Designing a minibinder for a bacterial response regulator

The starting design is a helical minibinder of 64 residues that lays its first and third helices against a bacterial response regulator.

Target: MPQTASKNARAVQRQTARPRIVSVEDDEDVQEVLRTWLSRDYDLVVLPHGEDLIDEVQLLQPDLVMLDIGLPGPDGLLLCQRLRRLSRLATVPILIFSGRQDDEAFLSSVQAGASSFLLKPVTKEELLGRLSELLER

Starting design: SEDIERRLFERFIEMYFAFRRARAARAAEESGDAGAVAEELAKISPESMARSYEKLLERVRESQ

Predicted complex (target, then binder):
């Protein structure tokens, strides 16, 4: 079995030591890069769209959430605001991972309650370093 | 209150430097000059950061 526990048991009770990251990412190539770069050190869950994010984070209780704010579908900034209203996730690190580099995107991300910001494209070193910084807080 | 304002300012500061690091890294990747990261970060000024924070406060005030 590739998992240490059943899906339901894992969603309710965490038993692994690896930090859990939930990432909303609709680009299949980016999803595969994230799995390749992160799955050794992290328990990575990739959601292909944001519609399930709020329900999934309540079950999964991630240690960090990655959001893209430049994609069609549920507004990533609105999702960020909704995450901050969940009492158990009010302080969880939220990393904005986006291709938008304009000041409006930055200010909106701060206002929505994000913790950090990375621009696509990113190197493996840059992503791993930022995740380590956010999770050690 | 004072705690709320302090937390917003602290989060802004962290986000501002993260944002500027991200833009510098992208610029360095596009130019092919890794030294550009340090050069771009050295251009951050108290005045530019203060203006950005003022814009944030305006957005927060207007959303209330």
């Amino acid at each position: 079995m590739p998992q240490t526990a059943s899906k339901n048991a894992r969603a309710v009770q965490r038993q692994t030591a690896r930090p859990r990251i939930v990432s909303v990412e609709d680009d299949e190539d980016v999803q595969e890069v994230l799995r390749t770069w992160l799955s050794r050190d992290y328990d990575l869950v990739v959601l292909p769209h944001g519609e399930d994010l709020i329900d999934e984070v309540q079950l999964l209780q991630p240690d960090l959430v990655m959001l893209d704010i430049g994609l069609p579908g549920p507004d990533g900034l609105l999702l960020c605001q909704r995450l901050r209203r969940l009492s158990r996730l009010a302080t969880v690190p939220i990393l904005i991972f986006s291709g938008r580099q304009d000041d409006e995107a930055f200010l909106s991300s701060v206002q929505a309650g994000a913790s950090s910001f990375l621009l696509k494209p990113v190197t493996k070193e840059e992503l791993l370093g930022r995740l380590s910084e956010l999770l050690e807080r | 209150s004072e705690d709320i304002e302090r937390r917003l300012f602290e989060r802004f500061i962290e986000m501002y430097f993260a944002f500027r690091r991200a833009r510098a890294a992208r610029a360095a990747e596009e130019s092919g000059d890794a030294g550009a990261v340090a050069e771009e970060l050295a251009k951050i000024s108290p005045e530019s950061m203060a203006r950005s924070y003022e814009k944030l406060l305006e957005r927060v005030r207007e959303s209330q």

Residues numbered up to 64 below are the binder's, and all higher numbers are the target's. Helix 1 presents F12, M15, Y16 and F19 to target F106 and its surroundings, then runs past the strand carrying F117 and L119. Helix 3 meets L107, V110 and Q111. All structures here are computer models, and every effect on binding is predicted from them, not measured.

What do R21M, A22K, R23F and A25K do together? R21 sits near the like-charged R130, A22 touches L119, R23 contacts Q101 and pairs with D103, and A25 grazes E126.

Prediction: The mutant ranks about level with the start, which remains the current lead. K22 forms a salt bridge with E126, F23 lies against Q101 and L119, and R20 takes over pairing with D103. These exchanges may simply balance.

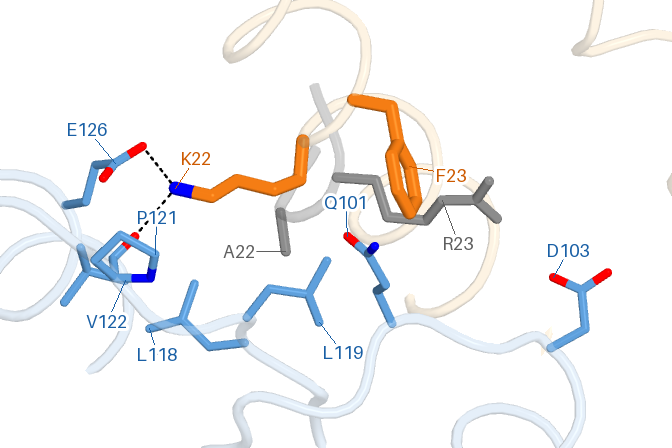
A22K and R23F near Q101, L119 and E126, with old side chains gray, new ones orange and target residues blue. Each close-up shows one of several predicted models, with close polar atoms joined by dashes; some don't hold up in repeat predictions, and the text doesn't count them.

How does Y16F fare with A25S? Y16 rests on F106, and A25 is just within reach of E126.

Prediction: The calculation shows no real preference. F16 still meets F106, and S25 hydrogen-bonds to E126. The tyrosine hydroxyl appears dispensable.

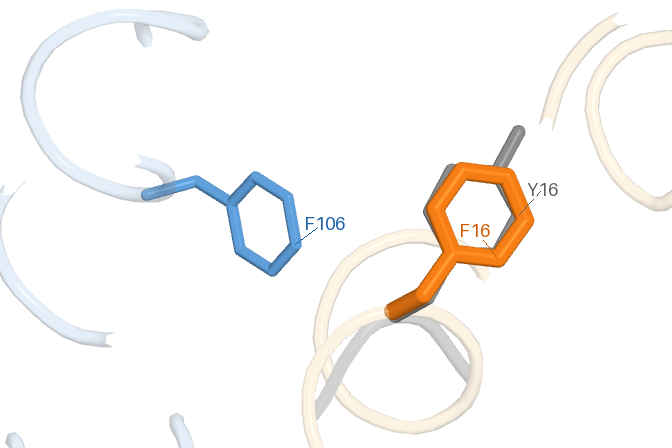
Y16F beside target F106.

What follows from F19L and R21Q? F19 nestles among Q101, F106 and F117, while R21 lies close to R130.

Prediction: The pair is strongly disfavored by the calculation. L19 keeps F106 and F117 but trades Q101 for L119, and Q21 has no lasting contact. Leucine may fill this aromatic site less well than a flat ring, though its effect is not isolated.

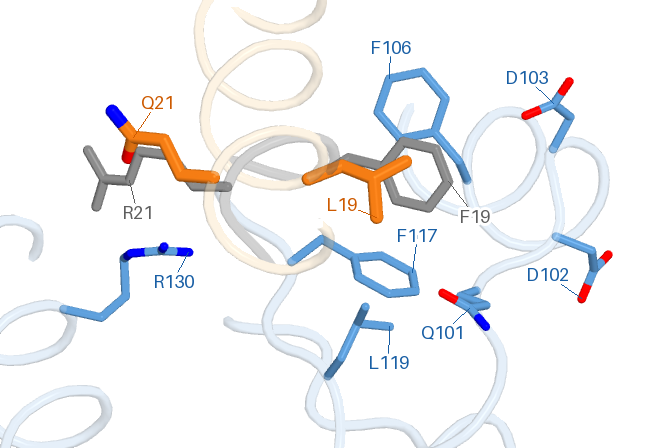
F19L and R21Q with target Q101, F106, F117 and R130.

What about M15A, A18L, F19Y and A25V? M15 reaches F106, S109, V110 and the stretch from A114 to F117, next to F19's site. A18 and A25 only skim the target.

Prediction: This set is predicted to destabilize the complex greatly. A15 retains only F106, L18 leans on R130, and Y19 adds hydrogen bonds along Q101 to D103. Losing methionine's long nonpolar reach is a plausible cause, though the other replacements may contribute.

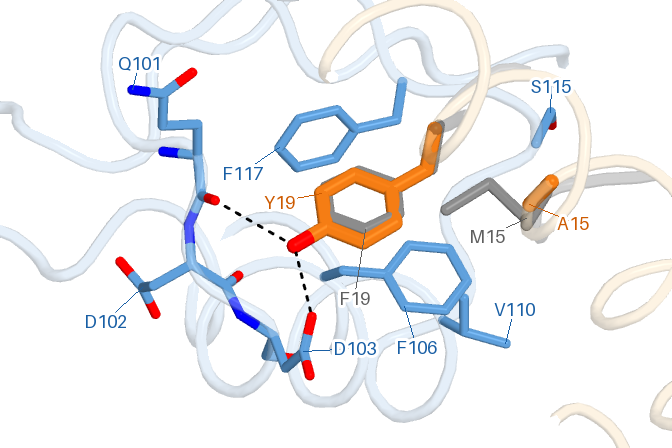
F19Y and M15A among target D103, F106, V110 and F117.

How does the design respond to A18E, F19R, R21A and R59K? A18 and R21 lie near R130, and F19 contacts F106 and F117. On helix 3, R59 pairs with E104, covers L107 and hydrogen-bonds to S108 and Q111.

Prediction: It ranks far worse, and the model finds no reliable placement for it. Putting a charge at position 19, between aromatic rings, is a likely liability.

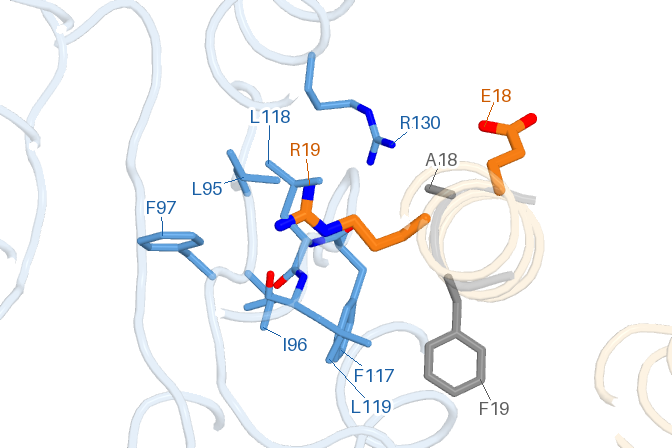
F19R and A18E near F117, L119 and R130, with the mutant laid onto the earlier design's pose.

What happens with R21E, A22V, R26I and R59K? R21 neighbors R130, A22 and R26 touch L119, and R26 also bonds to the K120 backbone. R59 spans E104 to Q111.

Prediction: The calculation heavily disfavors this mutant, leaving its pose uncertain. Valine and isoleucine side chains cannot hydrogen-bond to the target backbone, which might matter here, but no single cause can be identified.

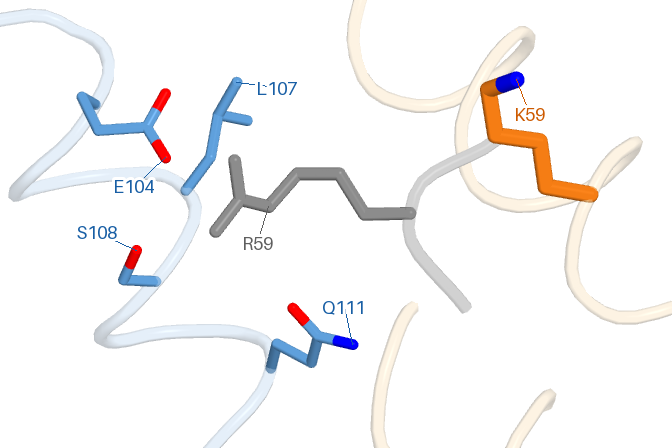
R59K near E104, L107, S108 and Q111, with the mutant superposed on the earlier design's pose.

Where do R23Q and R59K leave the design? Each arginine forms a salt bridge, R23 with D103 and R59 with E104.

Prediction: Its rank is essentially unchanged, so the start stays. Q23 bonds to the Q101 backbone, R20 picks up D103, and K59 preserves the E104 bridge. Lysine seems an adequate substitute, shifting suspicion for the previous two results onto the other replacements.

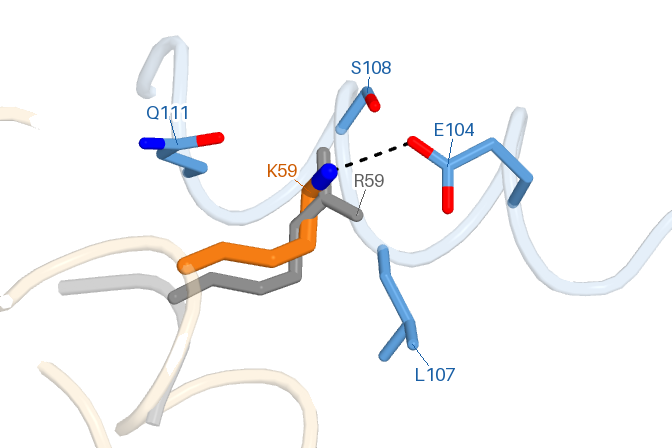
R59K with target E104, L107, S108 and Q111.

What is the effect of F12M with Y16F? Both original rings lie against F106.

Prediction: A large destabilization of the complex is predicted, with no dependable pose. Since Y16F was tolerated earlier, F12M is the likelier cause. A flexible methionine may not brace F106 as a rigid ring does.

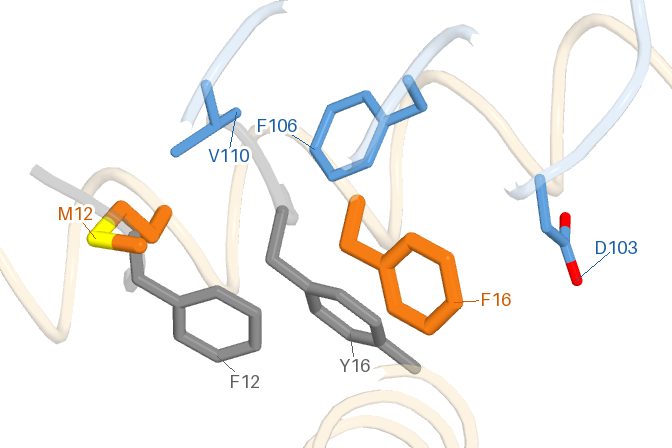
F12M and Y16F near target D103, F106 and V110.

How do Y16L and F19I compare with the current lead? Y16 and F19 share F106, and F19 also reaches Q101 and F117.

Prediction: They rank much worse, and the binder's position is unresolved. Both new side chains are hydrophobic, suggesting that size and shape matter here as well.

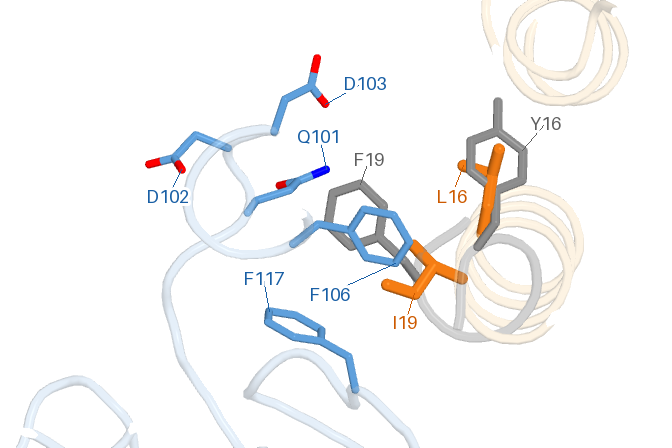
F19I and Y16L near target Q101, F106 and F117.

And if F19I is paired with Y16E? The same two rings beside F106 are replaced, one now by an acid.

Prediction: This too is strongly disfavored, without a trustworthy pose. Glutamate probably suits F106 poorly, but the shared F19I could account for both results.

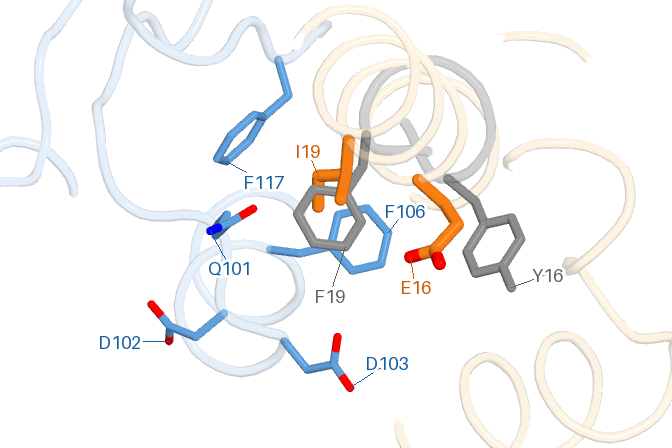
F19I and Y16E near D103, F106 and F117, with the mutant overlaid on the earlier design's pose.

What comes of A22Q and R26K? Both original residues touch L119, and R26 hydrogen-bonds to the K120 backbone.

Prediction: The pair is predicted to stabilize the complex, and this mutant becomes the current lead. Q22 hydrogen-bonds to the backbone of F117 and L119 while resting against L118 and L119. K26 keeps L119 and bonds to the P121 backbone. Glutamine's amide can both donate and accept hydrogen bonds, which plausibly suits an exposed strand edge, though the two replacements share the credit.

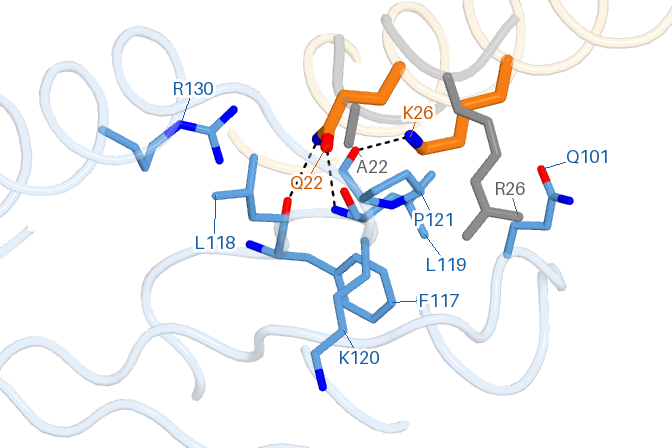
R26K and A22Q along target F117, L118, L119, K120 and P121.

What does adding E14R, Y16F, A18E and R59K do? E14 pairs with R137, Y16 touches F106, A18 brushes R130, and R59 pairs with E104.

Prediction: The calculation favors the combination, so all four carry forward in the current lead. E18 forms salt bridges with R130 and R137 and hydrogen-bonds to S116 and the F117 backbone. F16 and K59 keep the main contacts of their predecessors. R14 lies against R137 despite their like charges, and E18 is near the acidic E133. The new network around E18 may outweigh these repulsions, but nothing isolates it.

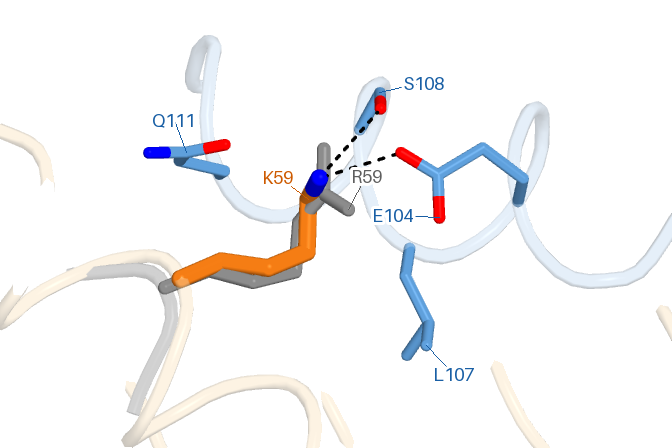
R59K against target E104, L107, S108 and Q111.

How do M49L and S52K, both on helix 3, fare? M49 has no persistent target contact, and S52 grazes F106 and L107.

Prediction: The mutant ranks worse and is set aside. K52 gains a salt bridge with D103, while R14 loses its contact with R137 and K59 its backbone hydrogen bond to Q111. An added charge pair evidently guarantees no gain.

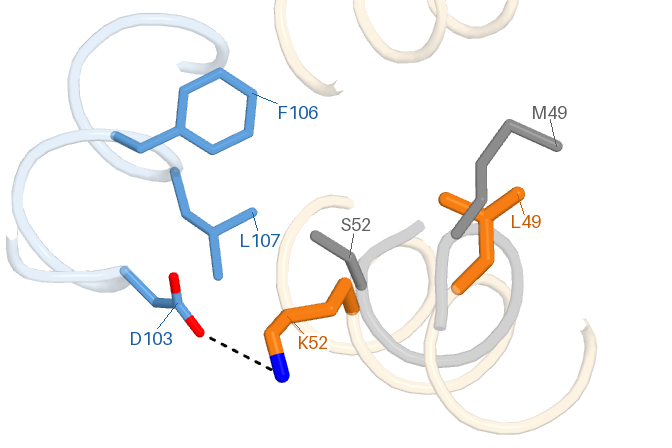
S52K and M49L with target D103, F106 and L107.

What if S52K comes with I44L instead? S52 is at the margin of the interface, and I44 sits in a binder loop without steady target contact.

Prediction: The complex is predicted to be greatly destabilized. K52 again pairs with D103 and also touches L107, so the contacts do not explain the drop. Lysine is the common suspect, although either leucine could disturb the binder's own fold.

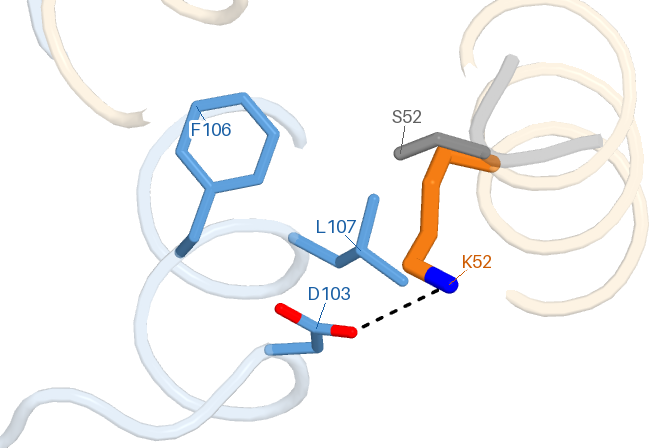
S52K beside target D103, F106 and L107.

What do F16Y and K43L change? F16 rests on F106, while K43, on helix 2, does not engage the target.

Prediction: The calculation is indifferent, and the current lead stands. Y16 touches F106 as before and L43 stays out of the interface, again suggesting that either ring serves at position 16.

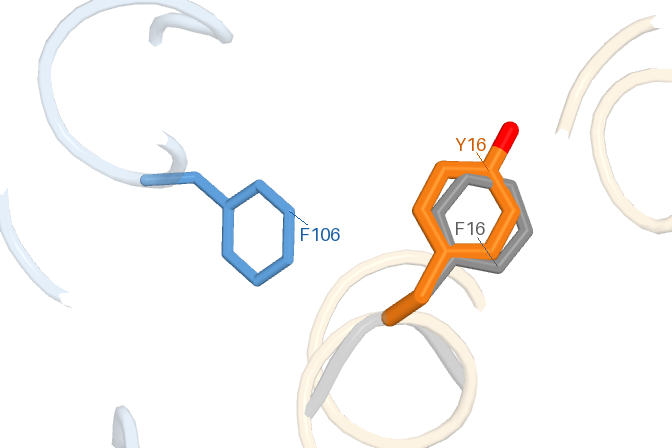
F16Y next to target F106.

What results from F19L with Q22I? F19 now touches Q101, D103, F106, F117 and L119, and Q22 bonds to the strand backbone.

Prediction: This mutant ranks far below the current lead. L19 holds only F106, and I22 hardly reaches the target, just brushing R130. Losing the ring's packing and the amide's hydrogen bonds together probably loosens helix 1.

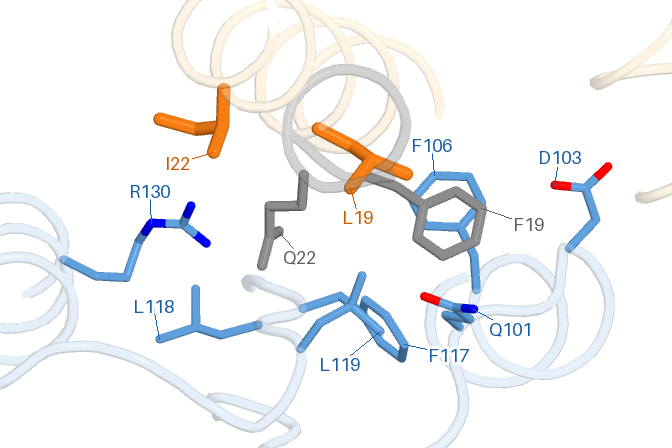
F19L and Q22I near target F106, F117, L119 and R130.

How about M15F, F19L, R20K and S63Q? M15 and F19 flank F106, R20 pairs with D103, and S63 skims Q111.

Prediction: They are sharply disfavored by the calculation, and no convincing pose emerges. A rigid ring may not fit where methionine bends, but F19L, seen only in poorly ranked mutants, could be enough by itself.

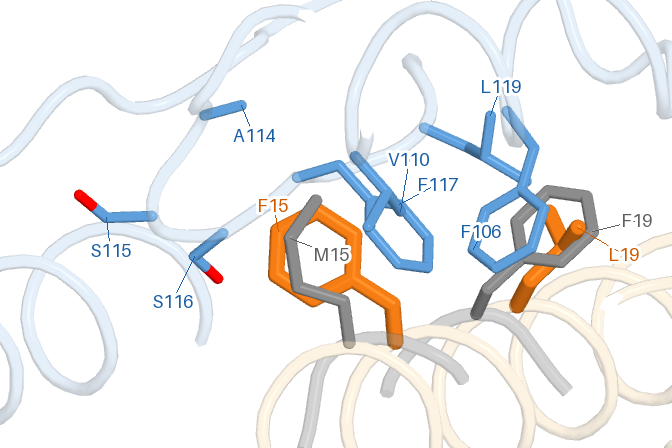
M15F and F19L near target F106, V110, S116 and F117.

What happens with E18S and S52V? E18 bridges R130 and R137 and bonds to S116 and F117, while S52 only lightly meets F106 and L107.

Prediction: The ranking holds roughly steady, and neither replacement is kept. S18 hydrogen-bonds to R130, and V52 and L56 gain contact with L107. Either this packing offsets the lost salt bridges, or E18 matters less than its contacts suggest.

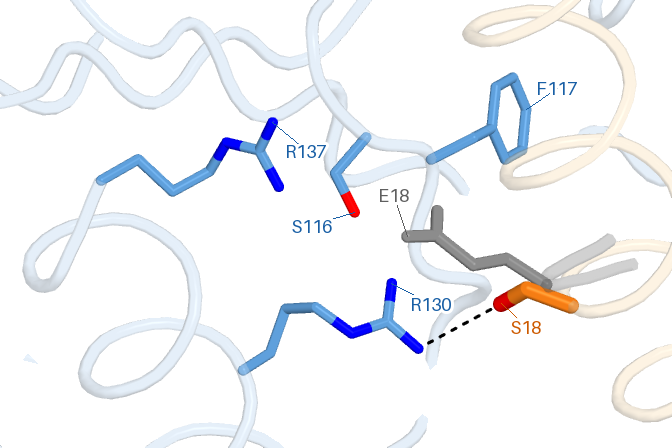
E18S with target S116, F117, R130 and R137.

The best design overall carries A22Q and R26K together with E14R, Y16F, A18E and R59K. It ranks better than the start, and its interface is modelled with confidence.

Final design: SEDIERRLFERFIRMFFEFRRQRAAKAAEESGDAGAVAEELAKISPESMARSYEKLLEKVRESQ

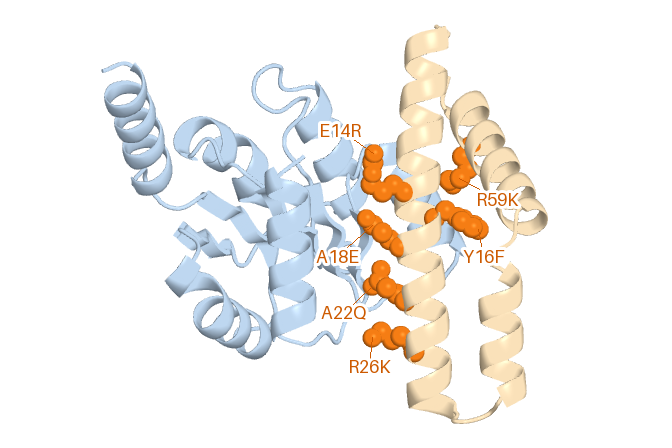
The whole final complex, with the target pale blue, the binder pale orange and side chains that differ from the start as orange spheres.

For this target, the predictions favor a nonpolar core around F106, V110 and F117: phenylalanine at binder positions 12 and 19, methionine at 15, and phenylalanine or tyrosine at 16. Every mutant altering 12, 15 or 19 ranks far worse, though each also carries other replacements.

Around that core, they favor polar side chains that reach the target backbone, with glutamine at 22 and lysine at 26 along F117 to P121. Glutamate at 18 complements R130 and R137, although serine is tolerated alongside V52. On helix 3, K55 and L56 cover L107 and V110, and lysine or arginine at 59 pairs with E104. Position 23 accepts varied side chains, with R20 available to pair with D103.

The predictions argue against shrinking or charging the core, against valine or isoleucine at 22, and against lysine at 52, even with its extra salt bridge.